# Nanobody mutations against a Bacillus alveayuensis YgaB family protein

Target, a YgaB family protein: MQSRFDQLVREQLATMEKLLFIQGEMERCQQLQTLLQDDEMIQEVESQISEMRQQLHNIQKTFERQTEEVIKTYQLEHI

Starting nanobody, numbered sequentially along the chain: QVQLQESGGGLVQAGGSLRLSCAASGTYSILIAAGWYRQAPGKEREFVAAIFGSGRIKYADSVKGRFTISRDNAKNTVYLQMNSLKPEDTAVYYCAVIVLPPRPVELYEYWGQGTQVTVSS

Co-folded model of the target and the binder:
């Protein structure tokens, strides 16, 4: 049986893994963009980067909320 | 690696309709573009339609208003709905994709083997 604290930490780690994955993909797209010469490909890669930047913003907010919940749950279980 | 399989070709009378499918299998990180090209005997391969990962769509002038490209992300499949077919649409139709693979910082291009479309007058 897993505690609520353990469950929340696992959710937080999953969010961190997603954040790191998207950040890496965005960085690869930014590098790719310096190599492209075709305007259509440059435009598409810019669109992909913009979408990932928005995803990162949303995931960062989720991670911050999860962090607060983990701290609160730990404090309640260790009074 | 990505593998593409086209289907839905065949023989149809002028004015008829066909729907082509392109099913993708294998691994890639980001779909940049997917599209259809065609090649009639003795002619160069020509662009027909493309859909980009962002949702942008482009058509060749010769097919605008008659053909519609679409994508089903859940099935990893791209479709080409071909209406008001003309004998000059007769060709082998090829599916192609441009992707960013998981590790290299470069674009890879993959092609299907083609499906025959024959439009009789």

All structures and binding changes described here were computed, and none was checked by experiment.

## 1. A33K

Binder A33, in CDR1, had no steady contact with the target. With lysine there, the mutant came out ahead in the prediction and became the current lead. K33 formed a salt bridge with target E40, which apparently outweighed binder R56 losing its own bridge to E40 and some lost packing against target M41.

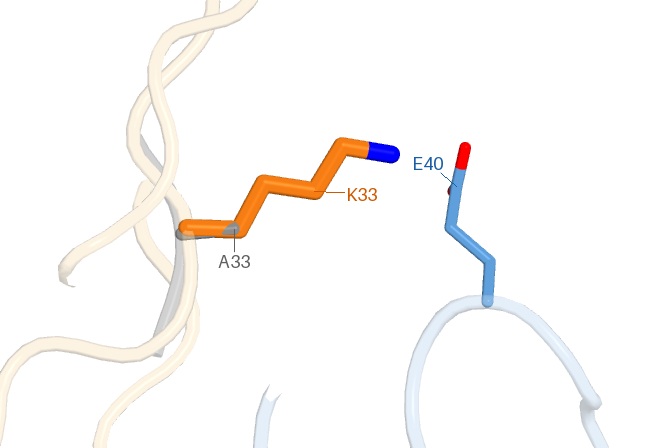
A33K beside target E40, with the old side chain gray, the new one orange and target residues blue. These views use one predicted model apiece and draw its polar contacts as dashes; only those that persist from model to model count as bonds in the text.

## 2. P104V

In CDR3, binder P104 hydrogen-bonded to target R28 through its backbone. Valine left the predicted ranking essentially unchanged and was not adopted. The bond survived, as suits a backbone interaction, while neighboring contacts were gained and lost.

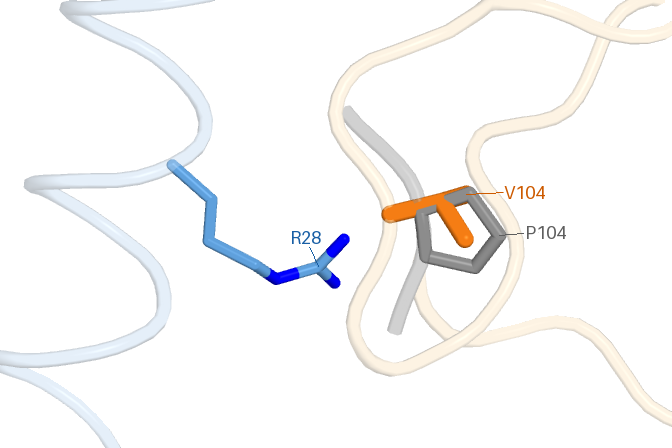
P104V with target R28.

## 3. G53W

The backbone of binder G53, in CDR2, bonded to target E44. The tryptophan mutant was strongly disfavored by the calculation. W53 kept that bond and reached target Q48 and M52, but the K33 salt bridge and other binder contacts disappeared. The rigid, bulky ring may have shifted the binder.

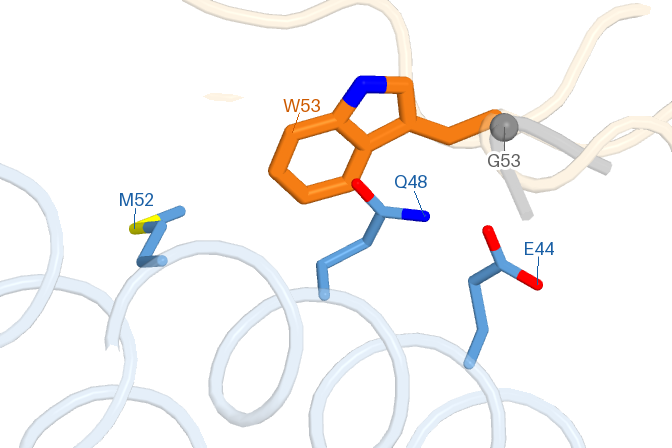
G53W with target E44, Q48 and M52.

## 4. I32F

Binder I32, in CDR1, rested against target M41 and E44. Phenylalanine gave a better predicted binder, which became the current lead. The ring also reached target L32, V45 and Q48, probably covering this largely hydrophobic patch more fully.

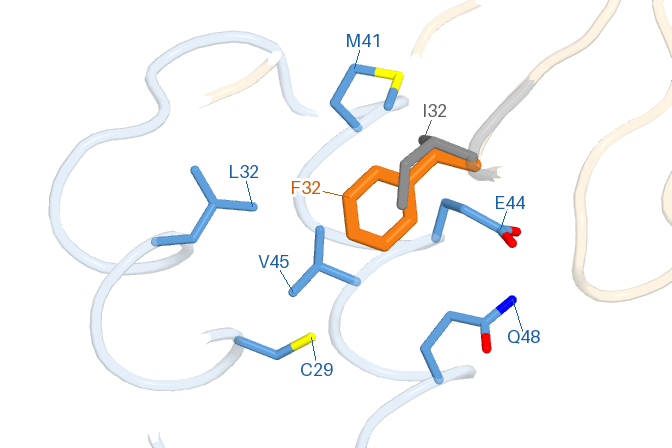
I32F among target C29, L32, M41, E44, V45 and Q48.

## 5. G53R

Arginine replaced binder G53, whose backbone bonded to target E44. The mutant ranked about level with the current lead and was not kept. R53 exchanged that bond for a hydrogen bond and packing with target Q48. Its flexibility may have made it easier to accommodate than tryptophan.

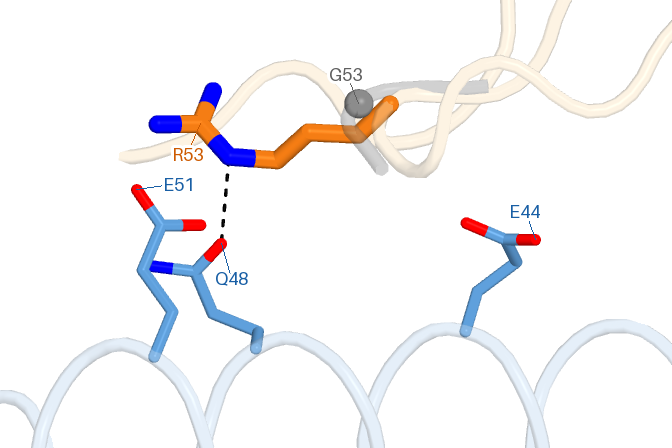
G53R with target E44, Q48 and E51.

## 6. F32Y

Binder F32, which touched target L32, M41, E44, V45 and Q48, was changed to tyrosine. This mutant was expected to be a weaker binder. Y32 met the same residues, but binder L107 lost target M41. The added hydroxyl may have been poorly suited to these nonpolar surroundings.

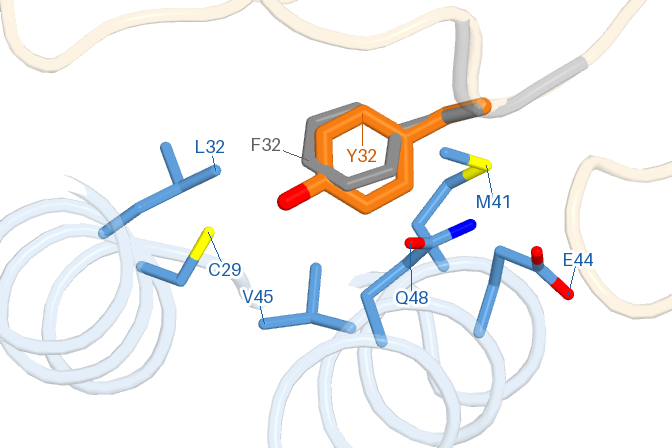
F32Y among target C29, L32, M41, E44, V45 and Q48.

## 7. F52M

Binder F52, in CDR2, lay against target E40 and E44. Methionine made no real difference to the prediction, and the current lead stayed. It made the same contacts, suggesting that an aromatic ring was not required.

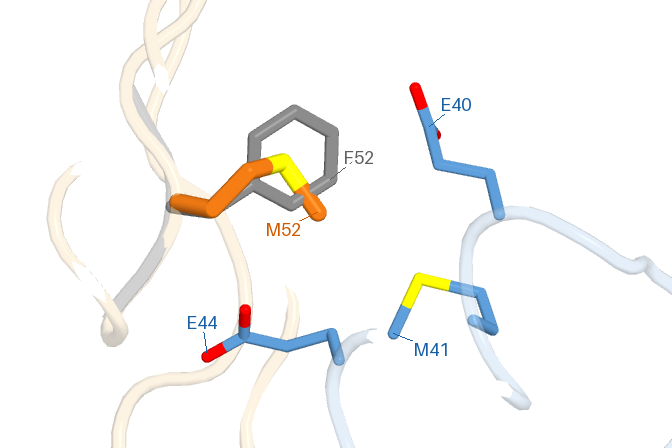
F52M with target E40, M41 and E44.

## 8. G53D, P101G and P102I

Binder G53 bonded through its backbone to target E44, as CDR3 prolines P101 and P102 did to target R28. The triple mutant fell far behind in the prediction. Its placement was too uncertain to assign contacts. Charge repulsion near E44 or a loosened CDR3 could have contributed, but the mutations' effects could not be separated.

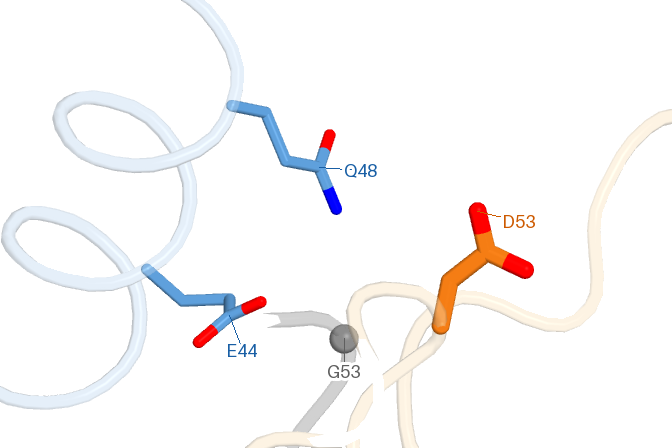
G53D with target E44 and Q48.

## 9. L100E, R103W and P104D

These CDR3 residues all met target R28, binder L100 by packing and R103 and P104 by backbone bonds. The mutant ranked much lower. E100 formed a salt bridge with R28 and D104 kept the backbone bond, but W103 only grazed R28, and binder S29 and I30 lost their contacts. The new charge pair seemingly could not offset the combined disruption.

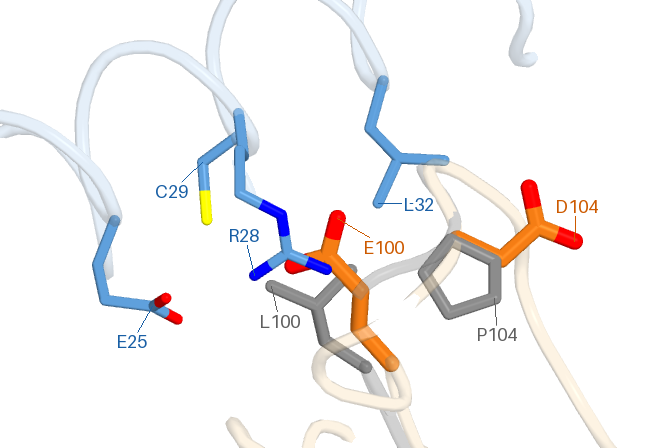
L100E and P104D with target E25, R28, C29 and L32.

## 10. F52R

Arginine replaced binder F52, which leaned on target E40 and E44. The result was a poorer predicted binder. R52 touched both glutamates without forming a salt bridge, and binder K58 lost its bridge to E40. Another positive charge may have crowded a site already served by lysines.

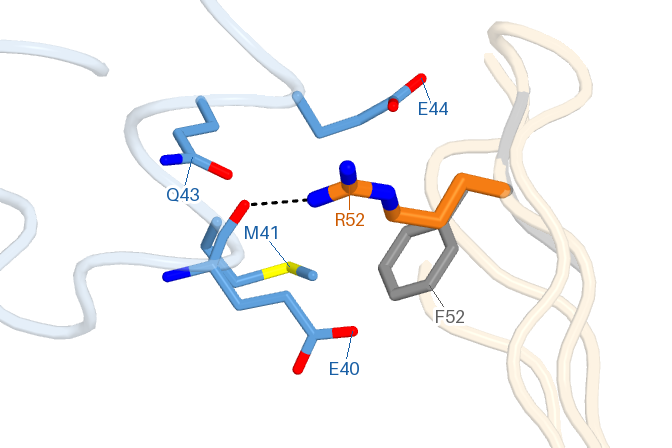
F52R with target E40, M41, Q43 and E44.

## 11. I30F, F52M and P104V

Binder I30, in CDR1, touched target Q48, while F52 lay against target E40 and E44 and P104 bonded to target R28. The calculation favored this mutant, and all three mutations entered the current lead. F30 spread across target E25, C29, Q48 and M52, while binder M52 and V104 kept their predecessors' contacts. Elsewhere, binder S29 gained a bond to R28, and binder F32 lost target L32 and M41. Since F52M and P104V had each been neutral in earlier leads, I30F was the likeliest contributor.

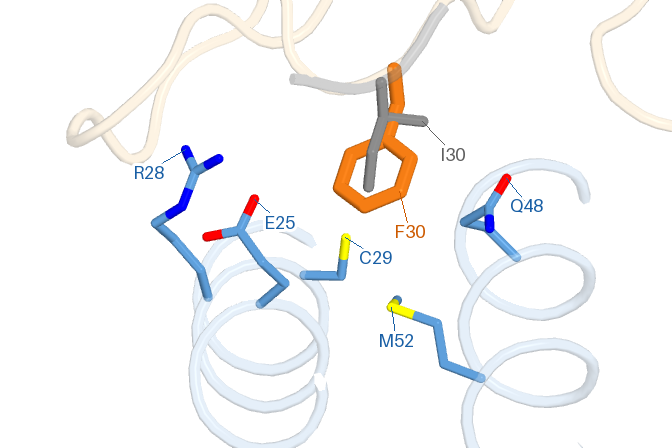
I30F with target E25, R28, C29, Q48 and M52.

## 12. F30L

Leucine replaced binder F30, which spanned target E25, C29, Q48 and M52. The mutant came out behind in the prediction. L30 reached only Q48, and although its neighbors regained contacts, the result supported a role for the ring's broader coverage.

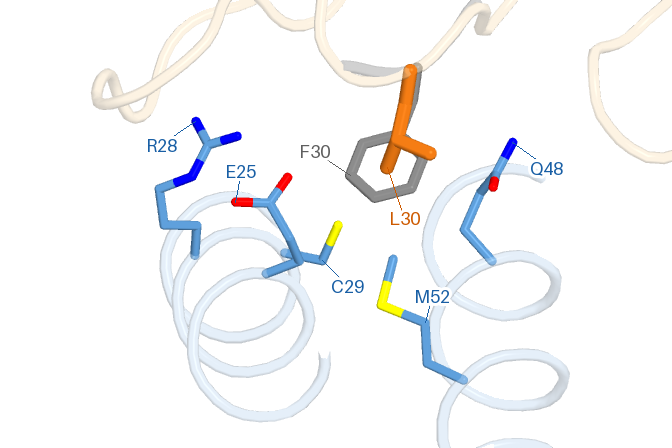
F30L with target E25, R28, C29, Q48 and M52.

## 13. M52R

Binder M52, resting on target E40 and E44, was changed to arginine. The calculation disfavored it. R52 did form a salt bridge with E40, but binder K33 and K58 both lost theirs, again suggesting competition for one glutamate.

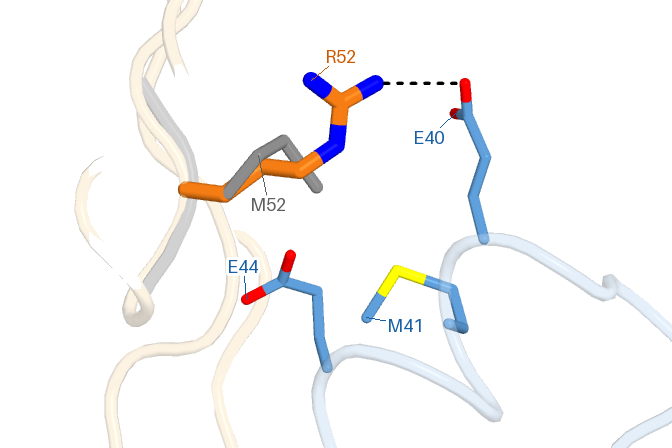
Binder M52R with target E40, M41 and E44.

## 14. P101A

The backbone of binder P101 bonded to target R28. With alanine, the design was expected to bind more weakly. That bond remained, and only a bond from binder R56 to target Q43 was lost. The contacts explained little, though proline may have helped hold CDR3 in shape.

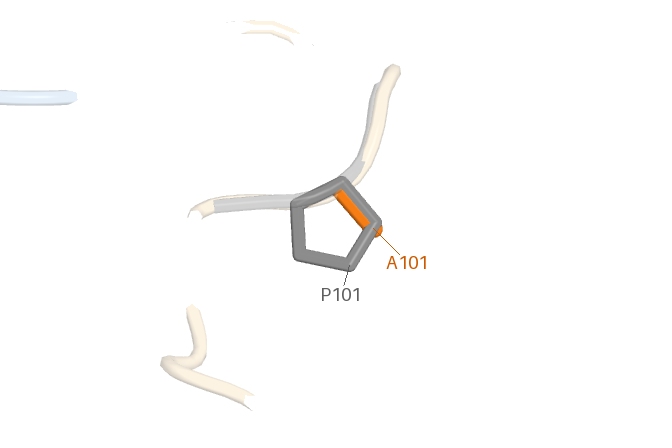
Close-up of P101A, with no target residue near enough to be drawn.

## 15. M52H

Histidine was placed at binder M52, which contacted target E40 and E44. The mutant ranked lower than the current lead. H52 touched only E44, so this shorter, more polar side chain probably filled the space less well than methionine or phenylalanine.

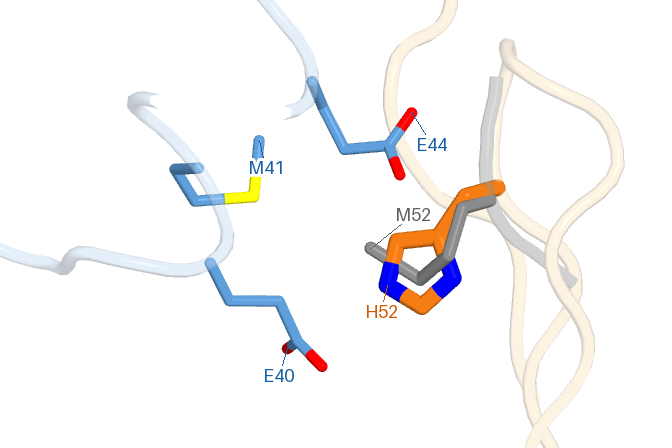
Binder M52H with target E40, M41 and E44.

## 16. L100V

Binder L100 nestled against target R28 and L32. Shortening it to valine gave a much poorer predicted binder. V100 hardly reached either residue, and contacts shifted across CDR1, including the loss of binder F30's contact with target Q48. Leucine's reach appeared important for seating the binder.

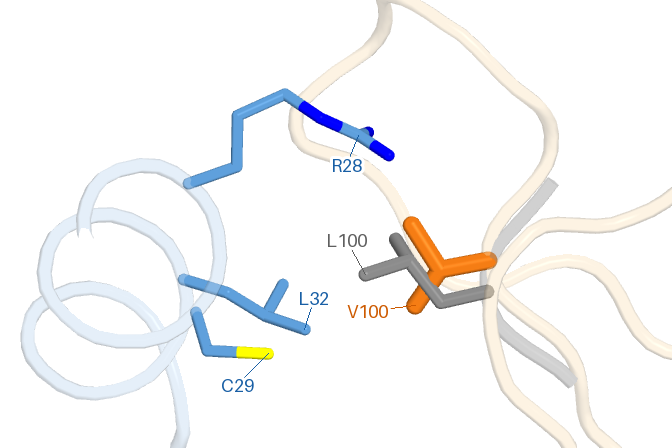
L100V with target R28, C29 and L32.

## 17. R103F

In the current lead, binder R103 only brushed target R28. The phenylalanine mutant was on a par in the prediction and was not carried forward. F103 was equally peripheral, suggesting that this side chain contributed little.

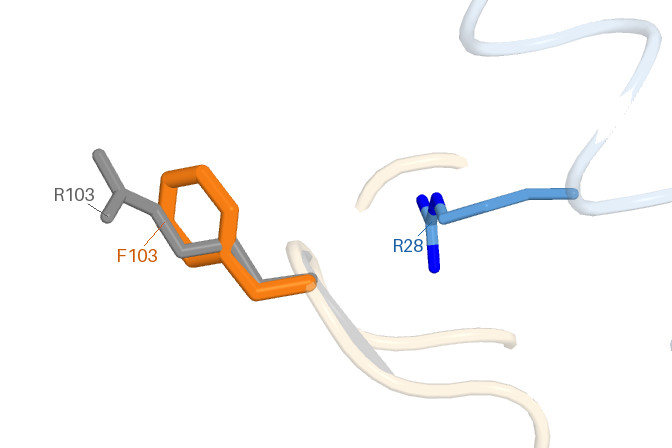
R103F with target R28.

## 18. F30I, F32Y and R103G

Binder F30 covered target E25, C29, Q48 and M52, binder F32 met target E44, V45 and Q48, and binder R103 skimmed target R28. The calculation strongly disfavored this combination. I30 retained only Q48, Y32 added target M41, and G103 stayed marginal. The outcome fitted the earlier setbacks at positions 30 and 32, without isolating any one cause.

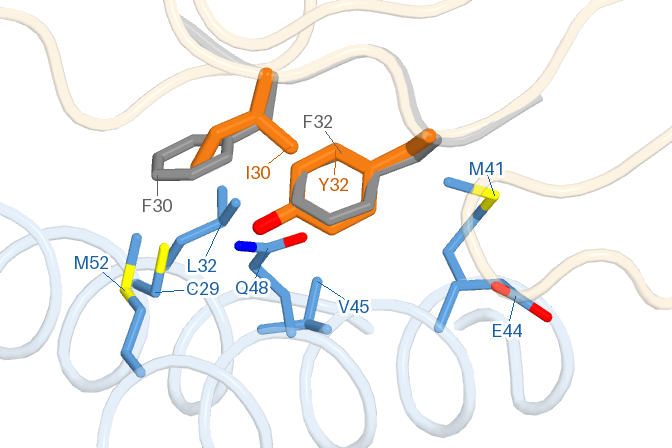
F32Y and F30I with target C29, L32, M41, E44, V45, Q48 and M52.

## 19. I98L, L100F and P102K

In CDR3, binder I98 touched target M41, L100 met target R28 and L32, and P102 had little contact with R28. This mutant was expected to be a far weaker binder. L98 kept M41, F100 added target C29, and K102 remained peripheral. However, binder K33 lost both E40 and M41 on the target, and binder L107 lost target L36. Together, the mutations may have pushed the binder off these anchors.

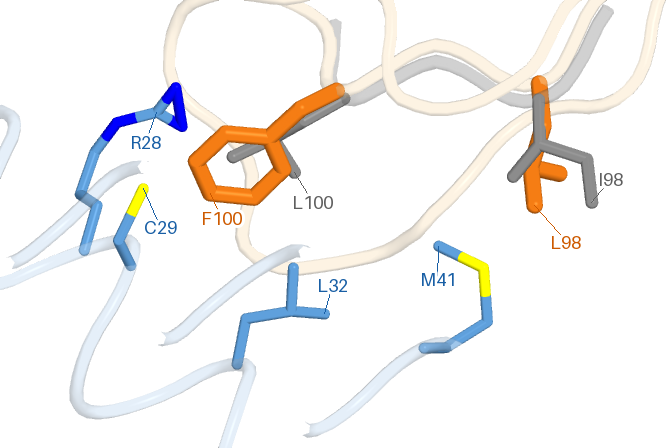
L100F and I98L with target R28, C29, L32 and M41.

## Final design

The best design was mutant 11, carrying I30F, I32F, A33K, F52M and P104V. It came out far ahead of the starting nanobody in the prediction, with a confidently modelled interface.

Final sequence: QVQLQESGGGLVQAGGSLRLSCAASGTYSFLFKAGWYRQAPGKEREFVAAIMGSGRIKYADSVKGRFTISRDNAKNTVYLQMNSLKPEDTAVYYCAVIVLPPRVVELYEYWGQGTQVTVSS

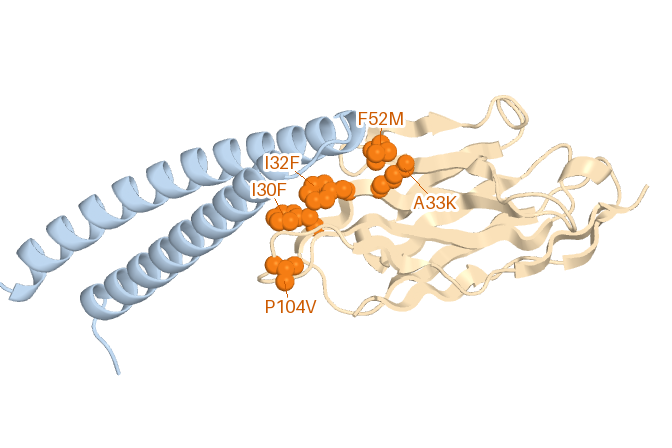
The final complex, with the target pale blue, the binder pale orange and side chains that differ from the start as orange spheres.

## What the predictions favor

On this largely helical site, the predictions favored phenylalanine at binder positions 30 and 32, the first covering target E25, C29, Q48 and M52 and the second target E44, V45 and Q48. Aliphatic residues at either position, or tyrosine at 32, ranked lower.

The target's acidic patch suited binder K33 and K58 paired with E40, and binder S54 and R56 bonded to E44. Binder position 52 did best with methionine or phenylalanine, whereas arginine there cost existing salt bridges.

In CDR3, the calculation favored leucine at 100 against target R28 and L32, and proline at 101, whose backbone bonded to R28. Binder I98, V105 and L107 supplied hydrophobic contacts around target L32, L36 and M41. Positions 103 and 104 tolerated phenylalanine and valine, respectively.

The single mutations most disfavored were valine at binder position 100 and tryptophan at 53. More generally, the predictions argued against adding contacts at the expense of established ones, especially the K33 salt bridge to target E40.